The starting design is a 78-residue minibinder that lays two helices against a ProQ/FinO domain-containing protein from Vibrio sp. ER1A. Its second helix supplies most of the interface, with the first alongside. All structures and binding effects here are computed, not measured, and may be mistaken.

Target: MVNMASKNRAKPKARKTVPKEKKAKKMTRAERQQKLIDSGVANWFTDNFPALFTSFVPMQIGTGKEIRAMVQSMDEKPFPVIKVRQFLRLWTDNPAYQQAIINKTYRTCLDGSRGDKITDQDKQAAREVMKRFK

Starting design: MDKEEIKERILEIIYYVNDKSERYTRIMSAIAAAESAGSSADSAARIRRMRRFAANLHLLLYQLYEIIREELRRRRRR

Each mutant is made from the incumbent, the best design so far, and compared with it. Mutated residues always belong to the binder.

The first mutant combines Glu22→Trp in helix 1 with Arg52→Lys in helix 2. Glu22 touches target Val57 and forms a salt bridge with Lys104, while Arg52 touches target Asn43 and pairs with Asp47. The mutant ranks far worse, and no reliable binding mode emerges. Tryptophan removes a charge and lysine shortens another's reach, so either could be responsible.

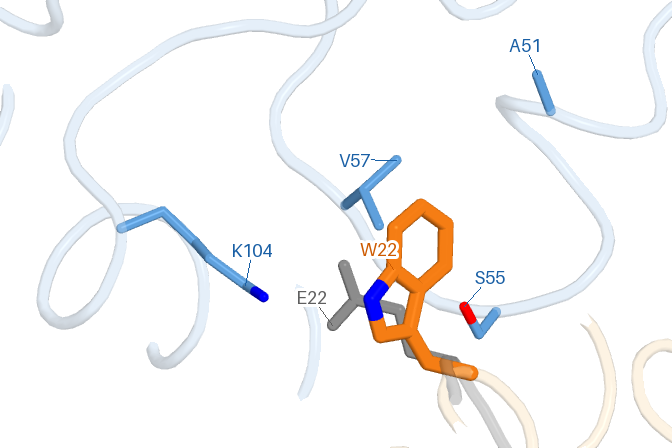
Glu22→Trp near target Val57 and Lys104, with the old side chain gray, the new one orange and target residues blue. These views use one predicted model apiece and draw its polar contacts as dashes; the text counts only contacts that most of the models share.

Asn56→Lys replaces a helix 2 residue that only grazes target Ile37 and Asn43. Predicted affinity is much lower. The lysine rests on Ile37, but contacts elsewhere disappear, including binder Ala55 with target Thr54. A long, charged side chain probably fits poorly here.

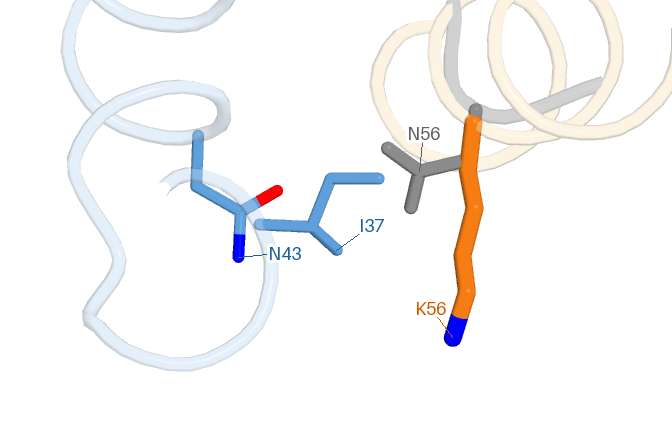
Asn56→Lys beside target Ile37 and Asn43.

Tyr62→Ile and Gln63→Asn come together in helix 2. The tyrosine lies against target Arg29, Asn94, Pro95 and Phe133; the glutamine touches Ala30 and hydrogen-bonds to Gln33. The ranking is about the same, and the incumbent stays. Isoleucine keeps Asn94 and Pro95 and finds Phe56, while asparagine keeps only Ala30. Binder Tyr65 gains target Pro95 as Tyr15 loses it, so gains and losses may cancel.

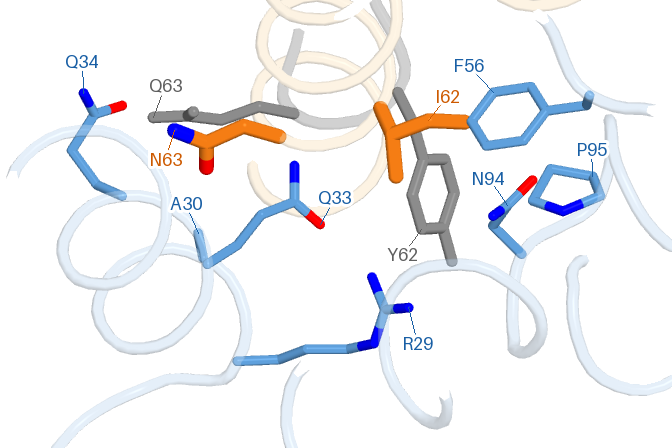
Tyr62→Ile and Gln63→Asn with target Ala30, Gln33, Phe56, Asn94 and Pro95.

His58→Lys changes a helix 2 residue that sits against Ser55 and Phe56 in a target loop. This mutant ranks far worse and cannot be placed on the target with confidence. A flexible, charged chain is presumably a poor substitute for a compact ring beside Phe56.

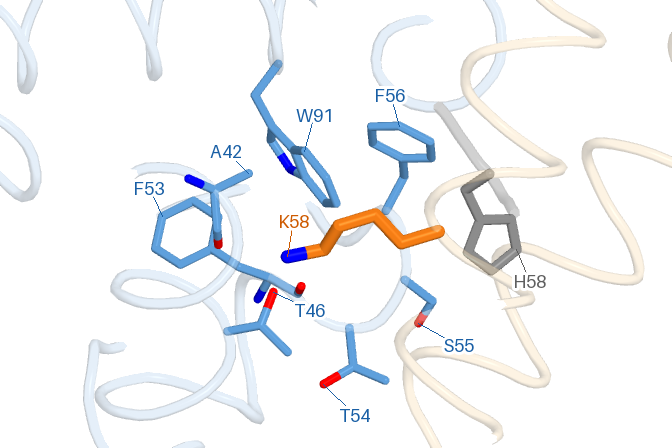
His58→Lys, overlaid on the incumbent's pose, near target Ser55, Phe56 and Trp91.

Ala55→Thr enlarges a helix 2 residue in contact with target Thr46 and Thr54. Predicted affinity is higher, and the mutant becomes the incumbent. Threonine hydrogen-bonds to Thr46 and the backbone of Phe53, and packs against Thr46 and Trp91. Binder His58 also gains Trp91 and a bond to the Thr54 backbone. With both a hydroxyl and a methyl group, threonine seems well matched to this partly polar, partly aromatic site.

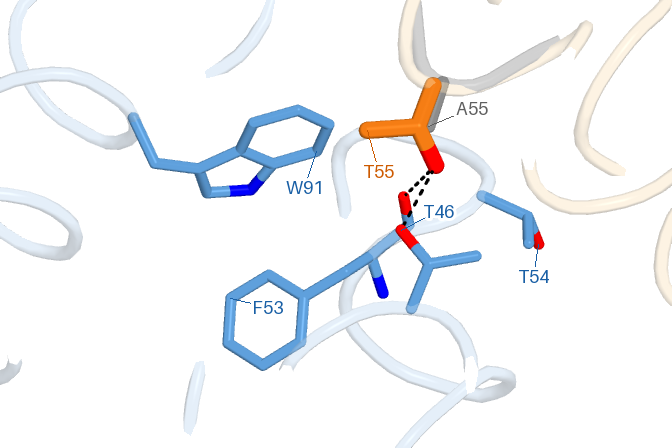
Ala55→Thr among target Thr46, Phe53, Thr54 and Trp91.

Ser39→Met and Leu60→Asn alter a loop residue with no lasting target contact and a helix 2 residue that just brushes target Gln33. The pair ranks better, and both are carried forward. Met39 makes no steady contact either, and Asn60 only skims Gln34 and Ile37. Nearby, binder Asn56 gains a hydrogen bond to target Asn43, and Leu59 trades Gln33 for Leu90. The benefit may come from a subtle reseating of the helix, but neither mutation can be credited alone.

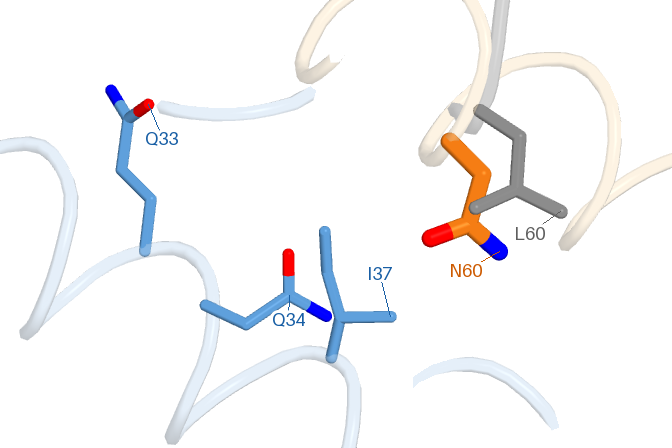
Leu60→Asn near target Gln33, Gln34 and Ile37.

Asn18→Ile and Asn56→Leu exchange amides for hydrocarbons. Asn18, in helix 1, bonds to the backbone of target Phe56 and touches Phe56 and Ala96; Asn56 bonds to target Asn43. Predicted affinity is much lower, with no trustworthy pose. Neither new side chain can hydrogen-bond, a plausible cause, although their shares are unknown.

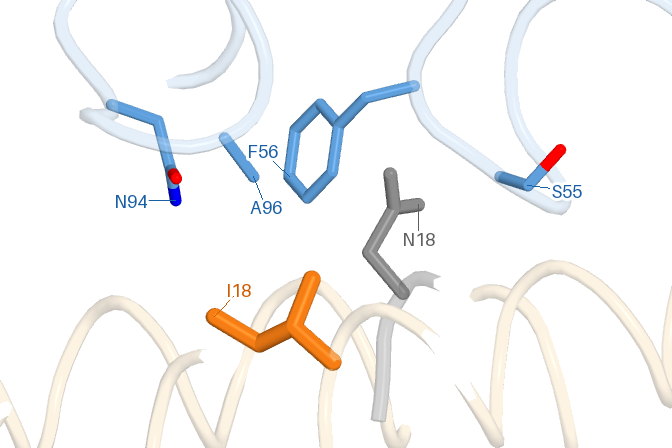
Asn18→Ile, overlaid on the incumbent's pose, near target Phe56 and Ala96.

Leu11→Phe and Met28→Ala both lie in helix 1, where Leu11 rests on target Pro95 and Met28 has no steady target partner. The result ranks far worse. Phenylalanine reaches Phe133 and Lys134 as well as Pro95, and Ala28 stays clear of the target, but binder Thr55 loses packing with target Thr46 and His58 loses Trp91. The larger ring may disturb the fit, or removing methionine may loosen the binder's own fold.

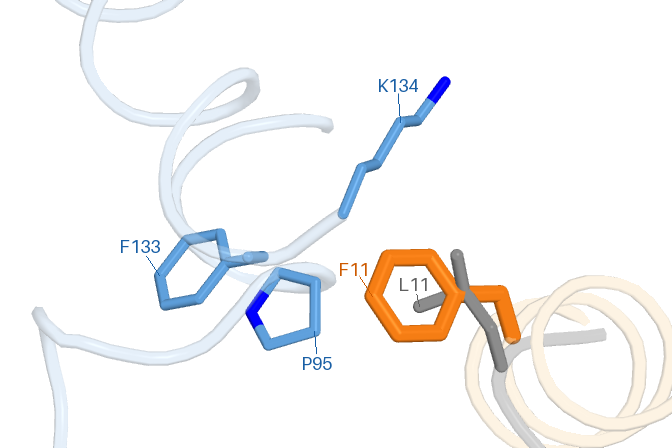
Leu11→Phe against target Pro95, Phe133 and Lys134.

Tyr15→Leu is paired with His58→Lys. Tyr15, in helix 1, covers target Pro95, Ala96 and Gln99, while His58 bonds to the Thr54 backbone and touches Phe56 and Trp91. Predicted affinity is lower. Leucine gives up Pro95, and lysine gives up Trp91 while keeping the backbone bond. Both lost rings could contribute.

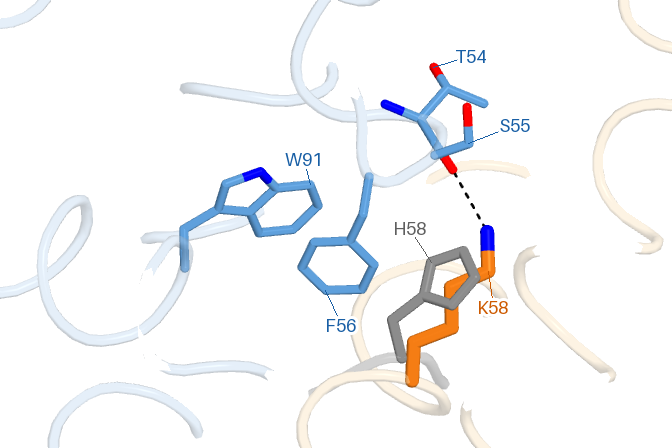
His58→Lys with target Thr54, Phe56 and Trp91.

Tyr15→Ser and Arg52→Gln change that same tyrosine and the arginine that pairs with target Asp47. This combination ranks far worse. Serine holds no steady contact, and glutamine, still touching Asn43, offers Asp47 a neutral hydrogen bond in place of a salt bridge. Lost packing and lost charge attraction probably outweigh the backbone bonds gained further along helix 2.

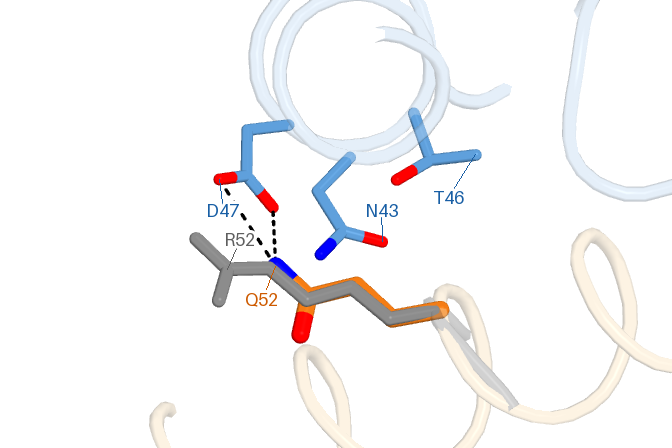
Arg52→Gln beside target Asn43 and Asp47.

Arg51→Met replaces a helix 2 residue lying against target Pro50 and Thr54. Predicted affinity is lower. Methionine keeps both partners, so its own contacts do not explain the result. The effect may be indirect, since binder Thr55 loses packing with target Thr46 and His58 parts from Trp91.

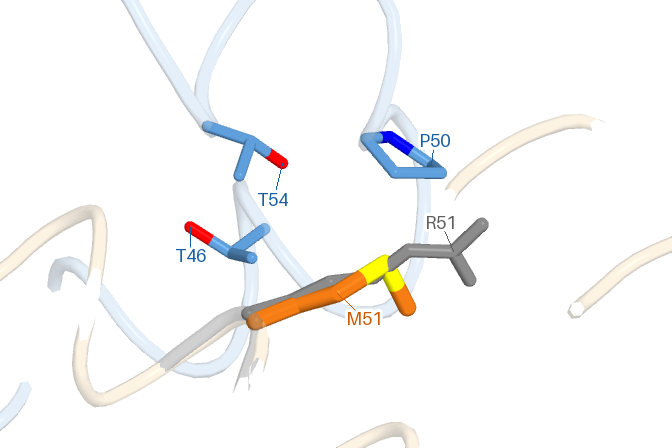
Arg51→Met against target Pro50 and Thr54.

Glu22→Asp and Leu59→Ala each shorten a side chain. Glu22 pairs with target Lys104, and Leu59, in helix 2, nestles among Ile37, Leu90 and Trp91. The mutant ranks far worse. Aspartate preserves the salt bridge, but alanine hardly reaches the target, the binder shifts, and its Thr55 and Asn56 lose contacts. Emptying the hydrophobic site is the likelier cause, though it is not tested alone.

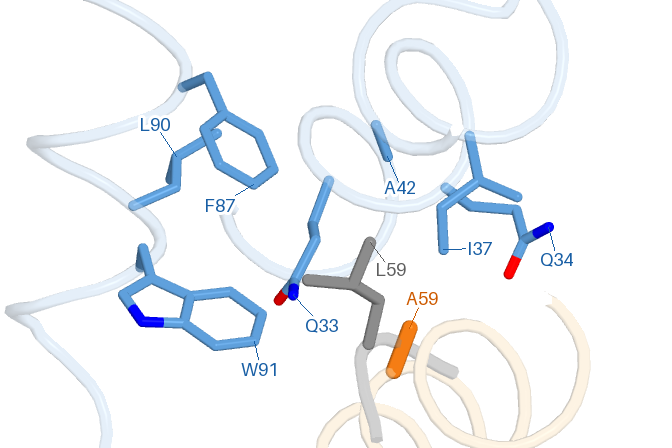
Leu59→Ala near target Ile37, Leu90 and Trp91.

Lys7→Tyr and Arg52→Glu affect a helix 1 residue that grazes target Lys134 and, again, the partner of target Asp47. Predicted affinity is much lower. Tyrosine finds no lasting contact, and glutamate puts a negative charge beside Asp47. Repulsion is a reasonable explanation, even though binder Arg48 takes over the salt bridge.

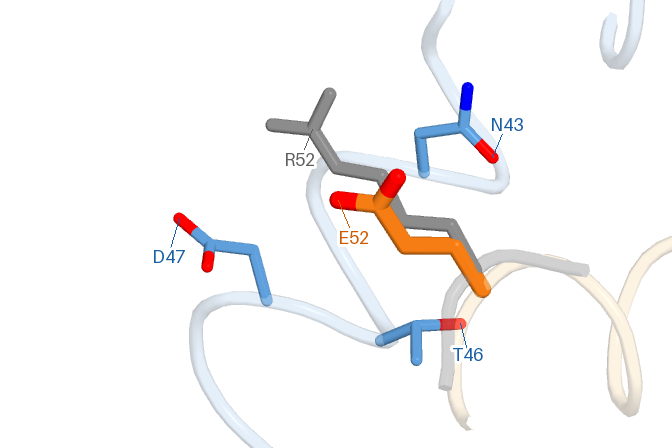
Arg52→Glu beside target Asn43 and Asp47.

Gln63→Asn and Glu66→Thr lie a turn apart in helix 2. Gln63 bonds to target Gln33 and touches Ile37, while Glu66 forms a salt bridge with Arg29. This mutant ranks better and becomes the incumbent. Asn63 hydrogen-bonds to Gln33, Gln34 and the Ala30 backbone, and packs against Ala30 and Ile37. Thr66 rests on Arg29 and Ala30 and also bonds to Gln33. Short polar groups apparently fit this target helix closely enough to repay the lost salt bridge. Asn63 brought no net gain alongside Ile62 earlier, so its value may depend on its neighbors.

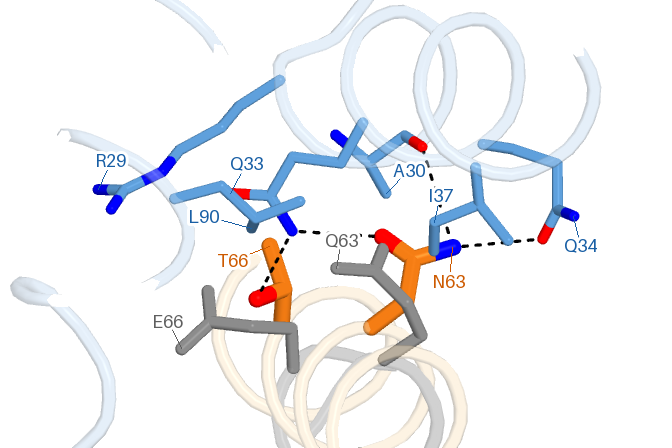
Gln63→Asn and Glu66→Thr along target Arg29, Ala30, Gln33, Gln34 and Ile37.

Asn56→Lys and His58→Lys together replace the residue bonded to target Asn43 and the ring touching Phe56 and Trp91. Predicted affinity is much lower. Lys56 touches Ile37 but loses the Asn43 bond, and Lys58 again misses Trp91. Each mutation ranked worse alone, so both probably contribute.

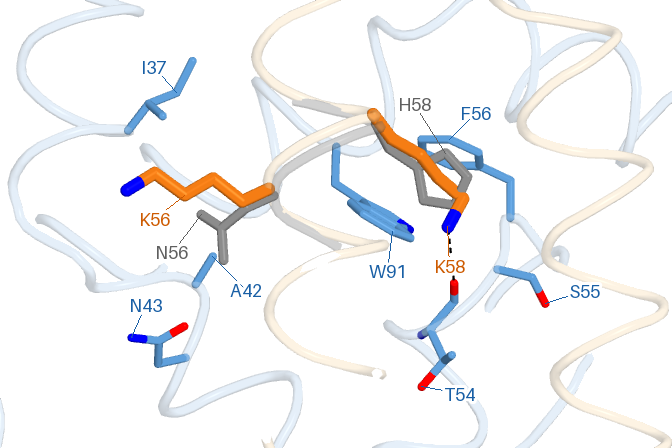
Asn56→Lys and His58→Lys with target Ile37, Asn43, Phe56 and Trp91.

Ser43→Ile accompanies His58→Lys. Binder Ser43, in helix 2, has no steady target contact, whereas His58 meets target Thr54, Phe56 and Trp91. The mutant ranks worse. Isoleucine stays off the interface, and lysine keeps the Thr54 backbone bond and Phe56 but not Trp91. Every mutant containing Lys58 ranks below its incumbent, which suggests that this bond is not enough without the ring.

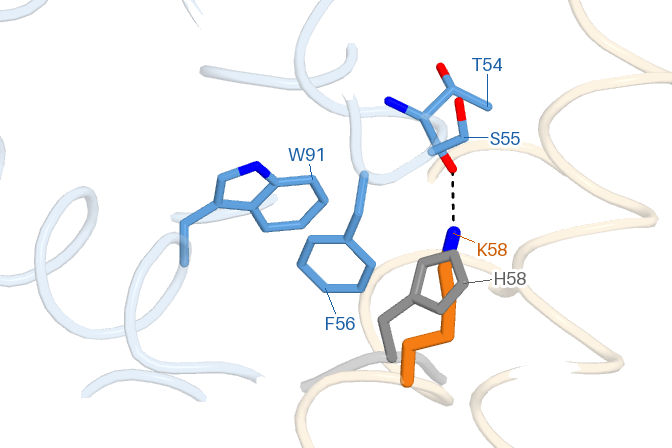
His58→Lys beside target Thr54, Ser55, Phe56 and Trp91.

The best design overall carries Ser39→Met, Ala55→Thr, Leu60→Asn, Gln63→Asn and Glu66→Thr. It ranks far better than the start, and its interface is predicted with confidence.

Final design: MDKEEIKERILEIIYYVNDKSERYTRIMSAIAAAESAGMSADSAARIRRMRRFATNLHLNLYNLYTIIREELRRRRRR

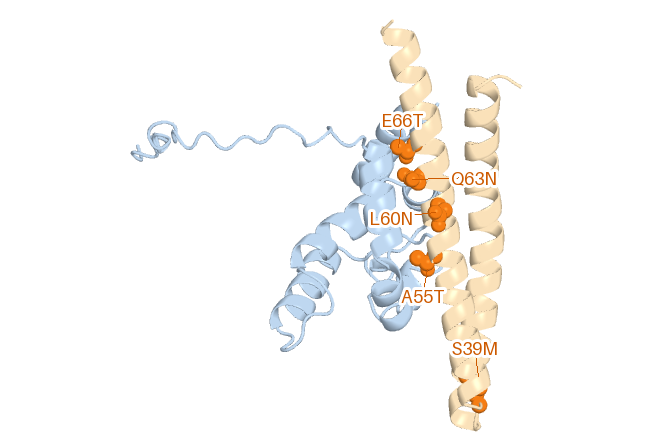
The final complex, with the target pale blue, the binder pale orange and side chains that differ from the start shown as orange spheres.

For this target, the predictions favor an interface centered on binder positions 55, 58 and 59, around target Trp91. Position 55 suits threonine, which bonds to target Thr46 and the Phe53 backbone; position 58 suits histidine, between target Phe56 and Trp91; and position 59 appears to need a hydrophobic side chain such as leucine for target Ile37, Phe87, Leu90 and Trp91. Short polar residues are favored further along, with Asn56 facing target Asn43, and Asn63 and Thr66 together facing the helix around target Gln33.

On the flanks, the predictions support keeping binder Arg52 opposite target Asp47, Arg51 against Pro50, an acid at position 22 opposite Lys104, Asn18 at the Phe56 backbone and Tyr15 over Pro95, although most of this evidence comes from paired mutations. They disfavor lysine at 56 or 58, an acid facing Asp47, very small residues at 15 or 59, and hydrocarbons in place of hydrogen-bonding asparagines.